# Antibody variants against small, acid-soluble spore protein I from Paenibacillaceae

Target: MNLNLRQAIVQRVTDKTDEEIFEIIADSVDGEERVLPGLGVLFEIIWKNSGSDVQNQLVTTLREHLA

Starting antibody Fv, numbered sequentially along each chain: VH: QVQLVQSGAEVKKPGSSVKVSCKASGGTFDYYKIGWVRQAPGQGLEWVGSVKSASGETNYARKFQGRVTITADKSSNIAYMELTSLRFEDTAVYYCARMQLFYPDENDYLGRYYMAVWGQGTTVTVSS VL: QSALTQPPSASGSPGQSVTISCTGTYNDNGILISLSWYQQHAGKVPKLMIFEVSNRPSGVPDRFSGSKSGNTASLTVSGLQAEDEADYYCSSKLVRQGIYVFGGGTKLTVL

This is the structural model for those sequences.
């Protein structure tokens, strides 16, 4: 496989609208394991480009639903 | 090769309920959506709703909200659509479809759901 | 009210190309999300022909092609054959609702 995983996921969403990206994420949730790397790359991008207040909100939401 | 087999035709009176089943043969409902589409005589296709098999999350067309319940039983590979308070205009063929994530190419890790495999349809006739 | 508009009919002679349009009535971006095309012969179940605008599932002949420009998607059937006579439906997902909609359908007649 010649494509970098991160590059492949970015290419999938680069020219998409917010609405399209929303639906891509929504369809991936509860999907087969093949979608998990895609969600992971998207989360990584969001994390790296967010301030600490957003990062803390993400962690709080995660903690509250780990049961 | 997966095949969807639906329950047989139903004749119902107005005000009653119908529950249509859809069983996967040669496959499973794991990680799929099960969609329901109906077609009245001489008319086009109309979305009813769907369920995500993994979570039980449902989405119903506004027209059916409050009258439809869609479920999936992963252990038996059977999905159900129940429609209540039947009216004459609910007379239609009801199709189930196993919706699968499709990927444009082998290097894509984000897919979209499409209705790839369809059941044979169940005719529901509402008459007095 | 249908969010997707298709012409009610289309026709062509064997060997010709026919294009069927599907136009979203919403003006916001993304109205044609998960855009797909289904073929239905009389008395038969629908069959997925095109997914994600232009992709063919395995087993669908390459004479079926799809495209999109703005709010309008097109299904083109080239090299028209008698067995292509069927109803064709476009379908799209409504943004943030998780609900699908179908166009009204186009009856394709092979002359």
């Amino acid at each position: 496989m010649n494509l970098n995983l991160r590059q492949a996921i970015v290419q999938r969403v680069t020219d998409k609208t917010d609405e399209e990206i929303f639906e891509i994420i929504a369809d991936s949730v509860d999907g087969e394991e093949r979608v998990l790397p895609g969600l992971g790359v998207l989360f990584e991008i969001i994390w790296k480009n967010s301030g600490s207040d957003v990062q803390n909100q993400l962690v709080t939401t995660l903690r509250e639903h780990l049961a | 090769q997966v095949q969807l087999v639906q329950s047989g035709a139903e004749v119902k009176k107005p005000g009653s309920s119908v529950k249509v089943s859809c069983k996967a043969s040669g496959g499973t409902f794991d990680y799929y959506k099960i969609g329901w589409v109906r077609q009245a005589p001489g008319q086009g296709l109309e979305w009813v709703g769907s369920v995500k098999s993994a979570s039980g999350e449902t989405n119903y067309a506004r027209k059916f909200q409050g009258r439809v319940t869609i479920t999936a039983d992963k252990s038996s590979n059977i999905a159900y659509m129940e429609l209540t308070s039947l009216r004459f205009e609910d007379t239609a063929v009801y199709y189930c479809a196993r919706m699968q994530l499709f990927y444009p190419d082998e290097n894509d890790y984000l897919g979209r759901y499409y209705m790839a495999v369809w059941g044979q349809g169940t005719t529901v006739t509402v008459s007095s | 009210q249908s969010a997707l508009t298709q012409p009610p009919s289309a026709s062509g002679s064997p060997g010709q190309s026919v294009t069927i349009s599907c136009t979203g009535t919403y003006n916001d971006n993304g109205i044609l999300i998960s855009l797909s095309w289904y073929q239905q012969h009389a008395g038969k179940v629908p069959k997925l022909m095109i997914f994600e605008v232009s992709n063919r599932p395995s087993g669908v002949p390459d004479r079926f092609s799809g495209s999109k420009s703005g709010n309008t998607a097109s299904l083109t059937v080239s090299g028209l054959q008698a067995e292509d006579e069927a109803d064709y439906y476009c379908s799209s997902k409504l943004v943030r609702q998780g609900i699908y909609v179908f166009g009204g359908g186009t009856k394709l007649t092979v002359l």

All structures and binding changes here are computed predictions, not measurements.

## Trial 1

What does light-chain Asn29→Gly in CDR-L1 do?

Result: Predicted binding is essentially unchanged. Neither residue keeps a steady contact with the target, so the swap has little to disturb.

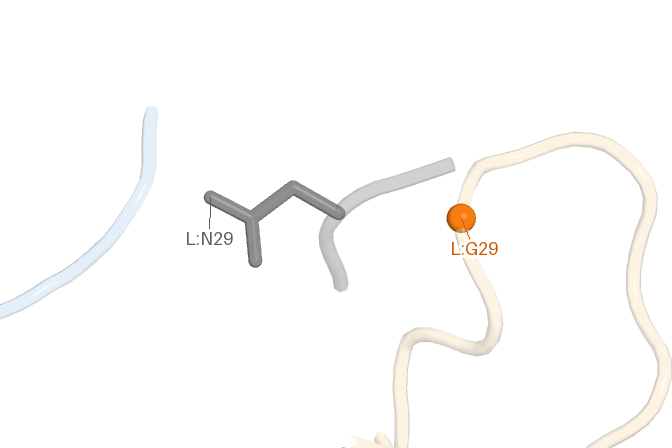
Light-chain Asn29→Gly, old side chain gray and new orange, with no target residues (otherwise blue) near enough to draw. Only one of the repeated predictions is pictured each time, with dashes for its possible hydrogen bonds; the description keeps to bonds found in a majority of the models.

## Trial 2

How does heavy-chain Glu106→Asn in CDR-H3 fare?

Result: Predicted affinity stays about level. The glutamate's backbone hydrogen-bonds to target Arg34, which asparagine only grazes. That bond and the negative charge both seem dispensable.

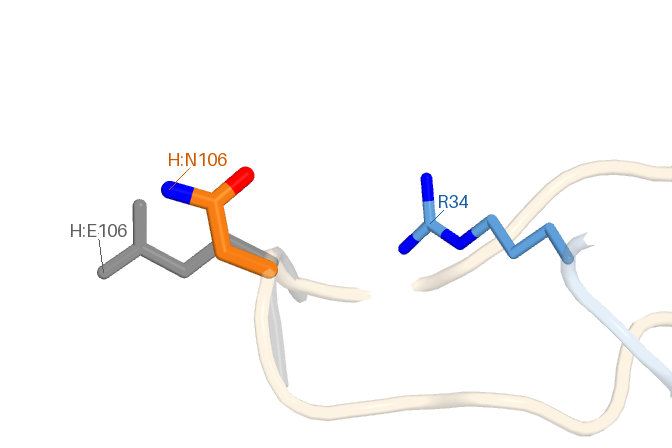
Heavy-chain Glu106→Asn beside target Arg34.

## Trial 3

Does heavy-chain Leu101→Ile in CDR-H3 matter?

Result: Predicted binding is much the same. Both isomers merely brush target Asp27, Glu32 and Val35, so moving the side-chain branch probably alters little packing.

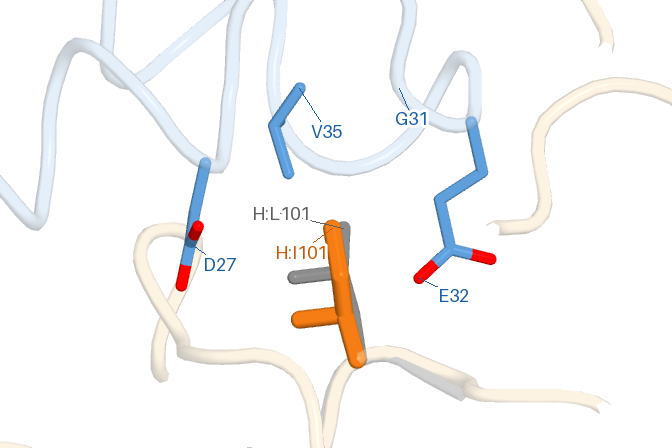
Heavy-chain Leu101→Ile with target Asp27, Gly31, Glu32 and Val35.

## Trial 4

What follows from heavy-chain Tyr103→Phe / light-chain Leu94→Phe, one in each CDR3?

Result: Predicted affinity holds steady. Heavy-chain Phe103 loses the hydrogen bond to target Glu32 but still packs against Glu32, Arg34 and Val35, suggesting that the ring matters more than its hydroxyl. Light-chain position 94 loses only a faint touch on target Glu23.

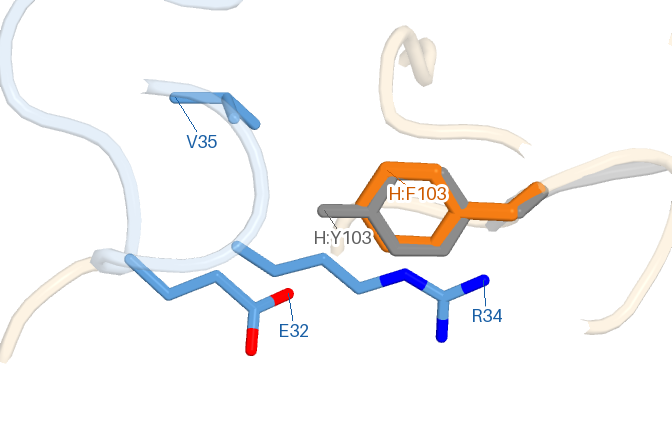
Heavy-chain Tyr103→Phe with target Glu32, Arg34 and Val35.

## Trial 5

What about heavy-chain Tyr109→Met in CDR-H3?

Result: Predicted binding is comparable. Methionine gives up packing on target Arg34 but keeps Leu5 and Ile9, a nonpolar patch that apparently needs no aromatic partner.

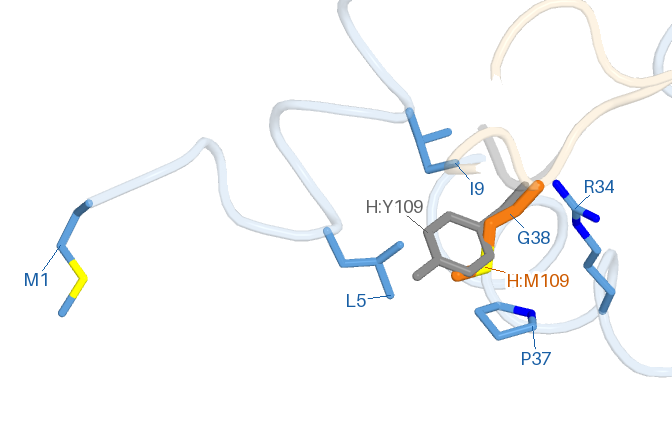
Heavy-chain Tyr109→Met near target Leu5, Ile9 and Arg34.

## Trial 6

And heavy-chain Tyr109→Trp?

Result: Predicted affinity barely moves. The larger ring also covers target Leu5 and Ile9, and trades Arg34 for Pro37. The site seems to accept hydrophobic side chains of varied shape.

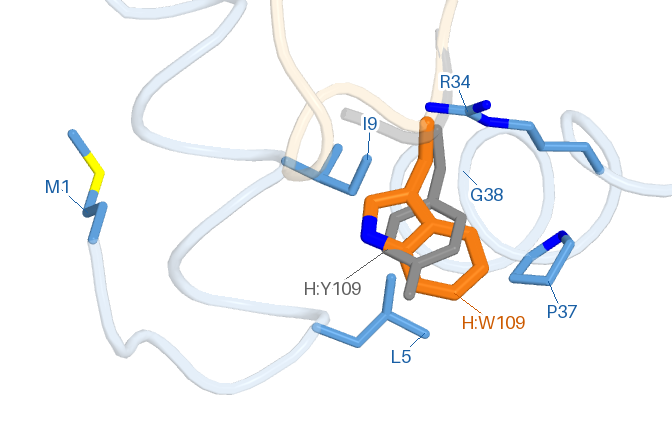
Heavy-chain Tyr109→Trp near target Leu5, Ile9, Arg34 and Pro37.

## Trial 7

How does heavy-chain Leu101→His / heavy-chain Glu106→Tyr / light-chain Ser34→Tyr compare?

Result: This is a better predicted binder and becomes the parent for further swaps. Heavy-chain His101 hydrogen-bonds to the backbone of target Asp27, and light-chain Tyr34 in CDR-L1 packs against and hydrogen-bonds to the same aspartate. The old residues only skimmed it. Heavy-chain Tyr106 keeps the backbone bond to target Arg34 and adds a hydrogen bond to Asn2. Closer engagement of Asp27 may explain the gain, but no swap is isolated.

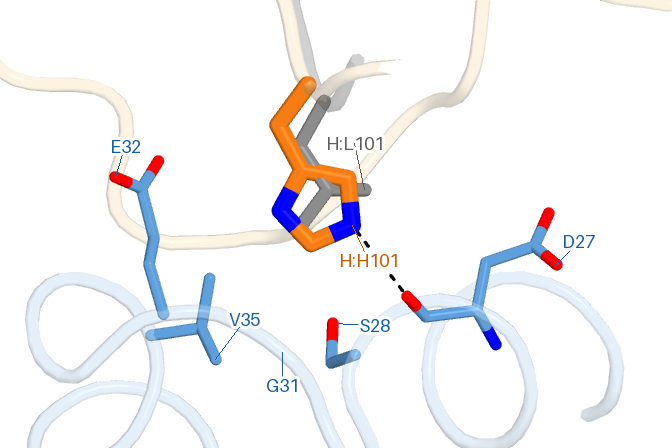
Heavy-chain Leu101→His with target Asp27, Ser28, Gly31, Glu32 and Val35.

## Trial 8

What happens with heavy-chain Tyr103→Arg / Tyr106→Val / Asp108→Asn, all in CDR-H3?

Result: Predicted binding is far weaker. No reliable pose emerges, so new contacts cannot be read. In the parent, all three residues engage target Arg34, and heavy-chain Asp108 forms a salt bridge with target Arg12. Neutralizing that aspartate and putting a positive charge near Arg34 are both plausible costs.

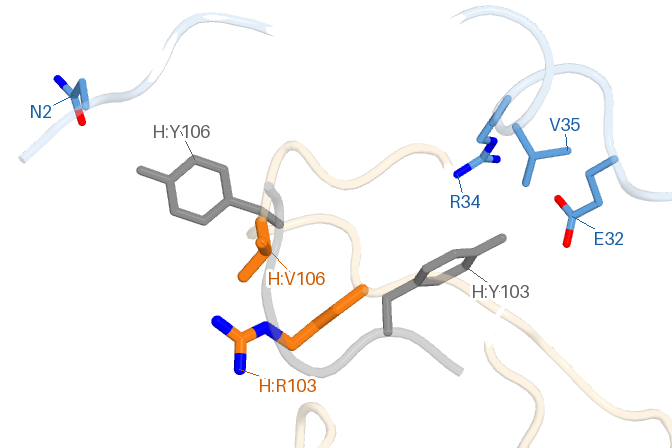
Heavy-chain Tyr103→Arg / Tyr106→Val with target Asn2, Glu32, Arg34 and Val35.

## Trial 9

What does heavy-chain Tyr31→Arg / heavy-chain Tyr109→Lys / light-chain Tyr34→Gly do?

Result: Predicted affinity decreases sharply, and the placement is too uncertain to interpret. The swaps remove rings that lie against target Gly31 and Glu32, Leu5 and Arg34, and Asp27, respectively. Lysine may suit the nonpolar Leu5 patch poorly, but the blame cannot be divided.

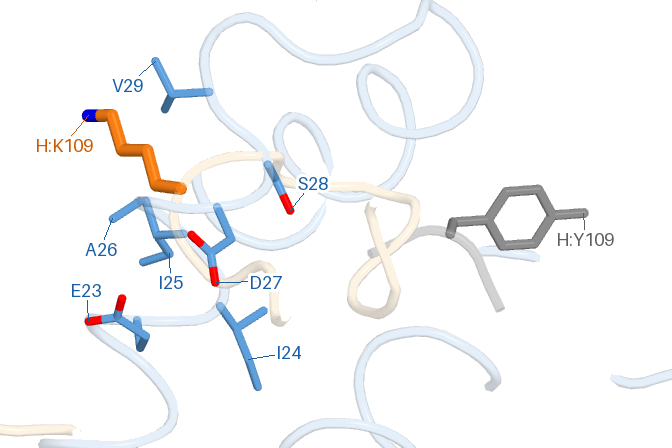
Heavy-chain Tyr109→Lys, overlaid on the parent's pose, with target residues Glu23 to Val29.

## Trial 10

How does heavy-chain Tyr103→Gln / Tyr106→Gln / Gly111→Thr in CDR-H3 fare?

Result: It is a much poorer predicted binder. Heavy-chain Thr111 keeps the backbone bond to target Ser28 and adds packing there and on Asp27. However, Gln103 only grazes target Arg34, Gln106 has no lasting contact, and heavy-chain Asp105 loses its backbone bond to Arg34. The loop seems to release this part of the target.

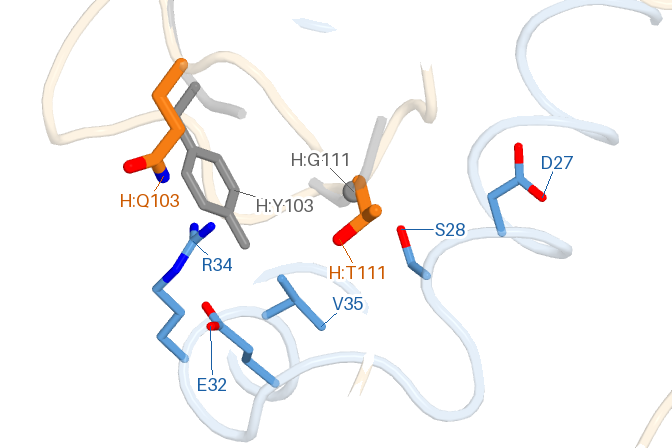
Heavy-chain Gly111→Thr / Tyr103→Gln with target Asp27, Ser28, Glu32, Arg34 and Val35.

## Trial 11

What follows from heavy-chain Tyr103→Asp / Arg112→Glu in CDR-H3?

Result: Predicted affinity is much lower. Heavy-chain Glu112 packs against target Arg12, a seemingly better charge match than arginine. But Asp103 loses the tyrosine's hold on target Glu32, Arg34 and Val35, perhaps repelled by Glu32. Heavy-chain His101 and Asp105 also lose their hydrogen bonds to target Asp27 and Arg34, respectively.

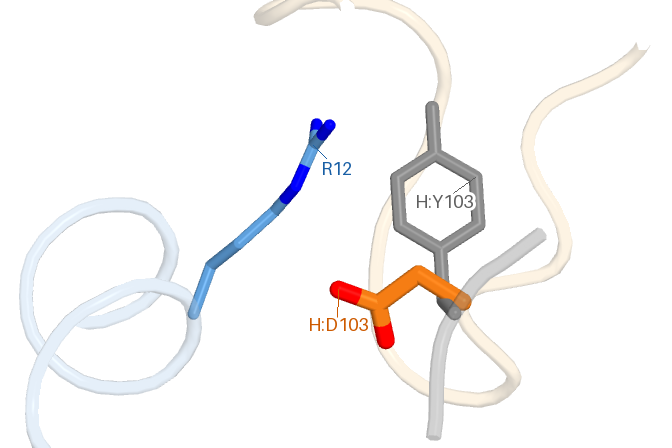
Heavy-chain Tyr103→Asp, the parent overlaid on the new pose, with target Arg12.

## Trial 12

What does light-chain Tyr34→Lys in CDR-L1 do?

Result: Predicted affinity increases, and this variant becomes the parent. A salt bridge to target Asp27 replaces the tyrosine's hydrogen bond and packing. A positive charge likely suits this acidic helix face, which also carries Glu23. Contacts shift elsewhere too: heavy-chain Tyr109 gains a backbone bond to target Gly38, while His101 loses its bond to target Asp27.

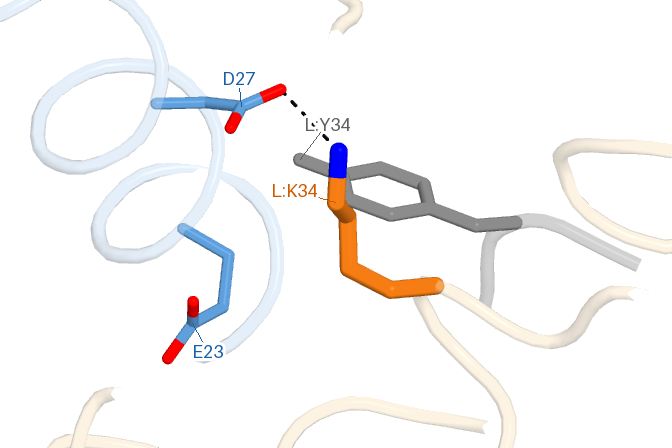
Light-chain Tyr34→Lys with target Glu23 and Asp27.

## Trial 13

How does light-chain Asn29→Lys / Arg96→Leu, in CDR-L1 and CDR-L3, compare?

Result: Predicted binding is much weaker. Light-chain Lys29 newly reaches target Glu19, but Leu96 loses the arginine's packing on target Phe22 and its backbone bond to Glu23. Removing a long, positive side chain from this acidic region is the likelier cause, though it is not tested alone.

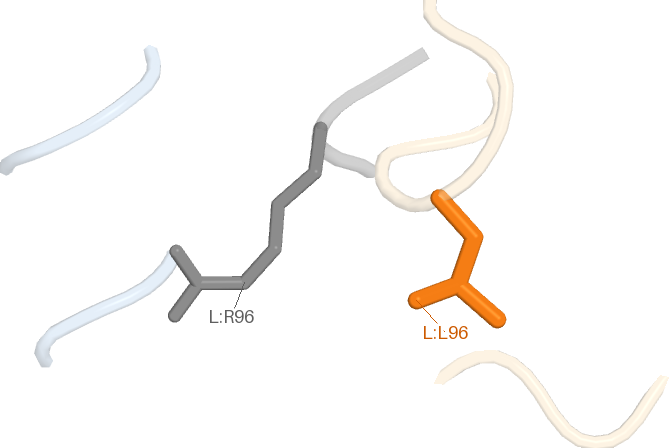
Light-chain Arg96→Leu, the parent overlaid on the new pose, with no target residue near enough to draw.

## Trial 14

What happens when heavy-chain Tyr106→Glu restores the starting residue?

Result: Predicted affinity is about equal, so the parent keeps tyrosine. Packing on target Asn2 and Leu3 gives way to a backbone bond to Arg34. This suggests that the tyrosine contributes little to the gain in Trial 7.

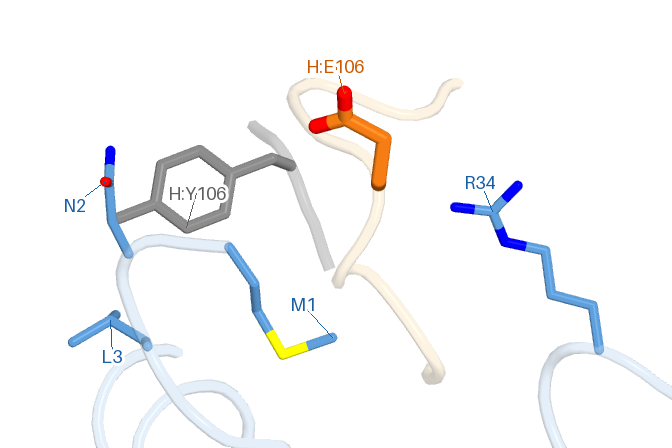
Heavy-chain Tyr106→Glu with target Met1, Asn2, Leu3 and Arg34.

## Trial 15

What does heavy-chain His101→Pro / light-chain Ile33→Val / light-chain Lys34→Leu do?

Result: Predicted affinity decreases greatly. Light-chain Val33 still packs on target Glu19, Glu20 and Glu23, but Leu34 cannot form the salt bridge to Asp27, a likely cost. Heavy-chain Pro101 gives up packing on target Val35 and just brushes Glu32, while heavy-chain Leu110 loses its hold on target Arg12.

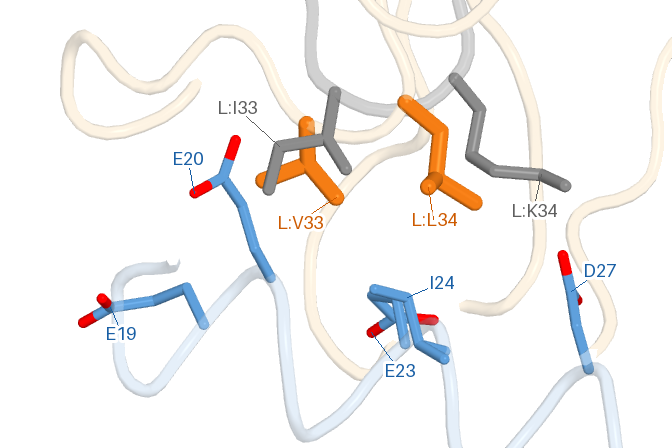
Light-chain Ile33→Val / Lys34→Leu with target Glu19, Glu20, Glu23, Ile24 and Asp27.

## Trial 16

How does heavy-chain His101→Pro / Tyr113→Val in CDR-H3 fare?

Result: Predicted binding is stronger, and the pair is carried forward. Heavy-chain Pro101 packs on target Glu32 instead of Val35. Val113 keeps the backbone bond and packing with target Asp27 but loses the tyrosine's contacts with Gly31 and Glu32. Heavy-chain Tyr103 now hydrogen-bonds to target Glu32. These contacts do not clearly explain the gain, though proline and valine may stiffen the loop. Proline's presence here also makes it a less likely culprit in Trial 15.

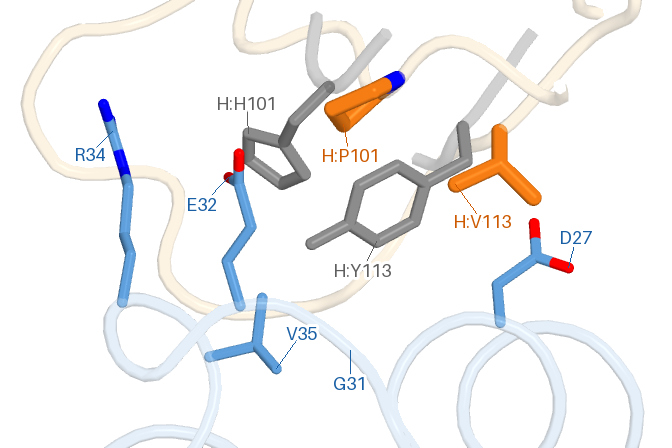
Heavy-chain Tyr113→Val / His101→Pro with target Asp27, Gly31, Glu32, Arg34 and Val35.

## Trial 17

What about heavy-chain Tyr103→Gln / Leu110→Tyr in CDR-H3?

Result: The variant is a far poorer predicted binder. Heavy-chain Leu110 nestles among target Ile9, Arg12, Ile24, Gly38, Leu39 and Leu42, whereas tyrosine packs only on Ile9, perhaps being too bulky for the pocket. Heavy-chain Gln103 also loses contact with target Glu32 and Arg34, so either swap could be responsible.

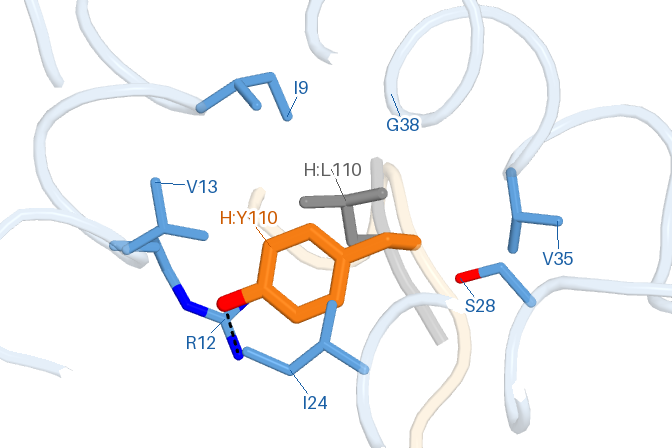
Heavy-chain Leu110→Tyr with target Ile9, Arg12, Ile24 and their neighbors.

## Trial 18

What follows from heavy-chain Lys52→Phe / Asp108→Tyr / Val113→Lys, in CDR-H2 and CDR-H3?

Result: Predicted affinity is far lower. Heavy-chain Phe52 and Tyr108 pack against target Asp30 and Arg12, respectively, but lose the salt bridges to them. Those losses may outweigh the new hydrogen bonds from heavy-chain Lys113 to the backbone of target Val29 and Asp30, and a new salt bridge from heavy-chain Asp105 to target Arg12.

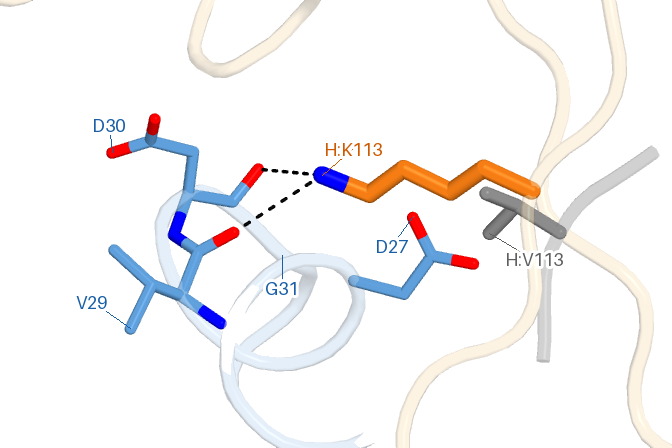
Heavy-chain Val113→Lys with target Asp27, Val29, Asp30 and Gly31.

## The best design

The Trial 16 variant is the best overall, with far stronger predicted binding than the start and a confidently modelled interface. It carries heavy-chain Leu101→Pro / Glu106→Tyr / Tyr113→Val and light-chain Ser34→Lys.

Final sequence: VH: QVQLVQSGAEVKKPGSSVKVSCKASGGTFDYYKIGWVRQAPGQGLEWVGSVKSASGETNYARKFQGRVTITADKSSNIAYMELTSLRFEDTAVYYCARMQPFYPDYNDYLGRVYMAVWGQGTTVTVSS VL: QSALTQPPSASGSPGQSVTISCTGTYNDNGILIKLSWYQQHAGKVPKLMIFEVSNRPSGVPDRFSGSKSGNTASLTVSGLQAEDEADYYCSSKLVRQGIYVFGGGTKLTVL

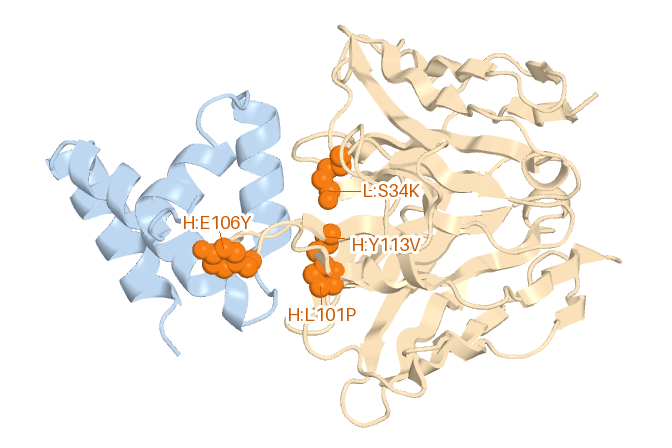
The final complex, target pale blue and binder pale orange, with side chains that differ from the start as orange spheres.

## What this target wants

The predictions favor positive charges facing the target's acidic residues. Light-chain Lys34 against target Asp27 is the one gain traced to a single swap. Light-chain Lys93 pairs with target Glu23 and heavy-chain Lys52 with target Asp30, while light-chain Arg96 lies along target Phe22 and Glu23.

In heavy-chain CDR-H3, they favor an aromatic ring at 103 against target Arg34, aspartate at 108 opposite target Arg12, a sizable hydrophobic residue at 109 over target Leu5, and leucine at 110 in the pocket between target Ile9, Ile24 and Leu42. Pro101 and Val113 help as a pair, and position 106 accepts glutamate, asparagine or tyrosine.

The predictions disfavor replacing the heavy-chain 103 ring with a polar or charged side chain, enlarging heavy-chain Leu110, removing light-chain Arg96, and trading salt bridges for nonpolar contact. Each warning rests on combined swaps, so the individual costs remain uncertain.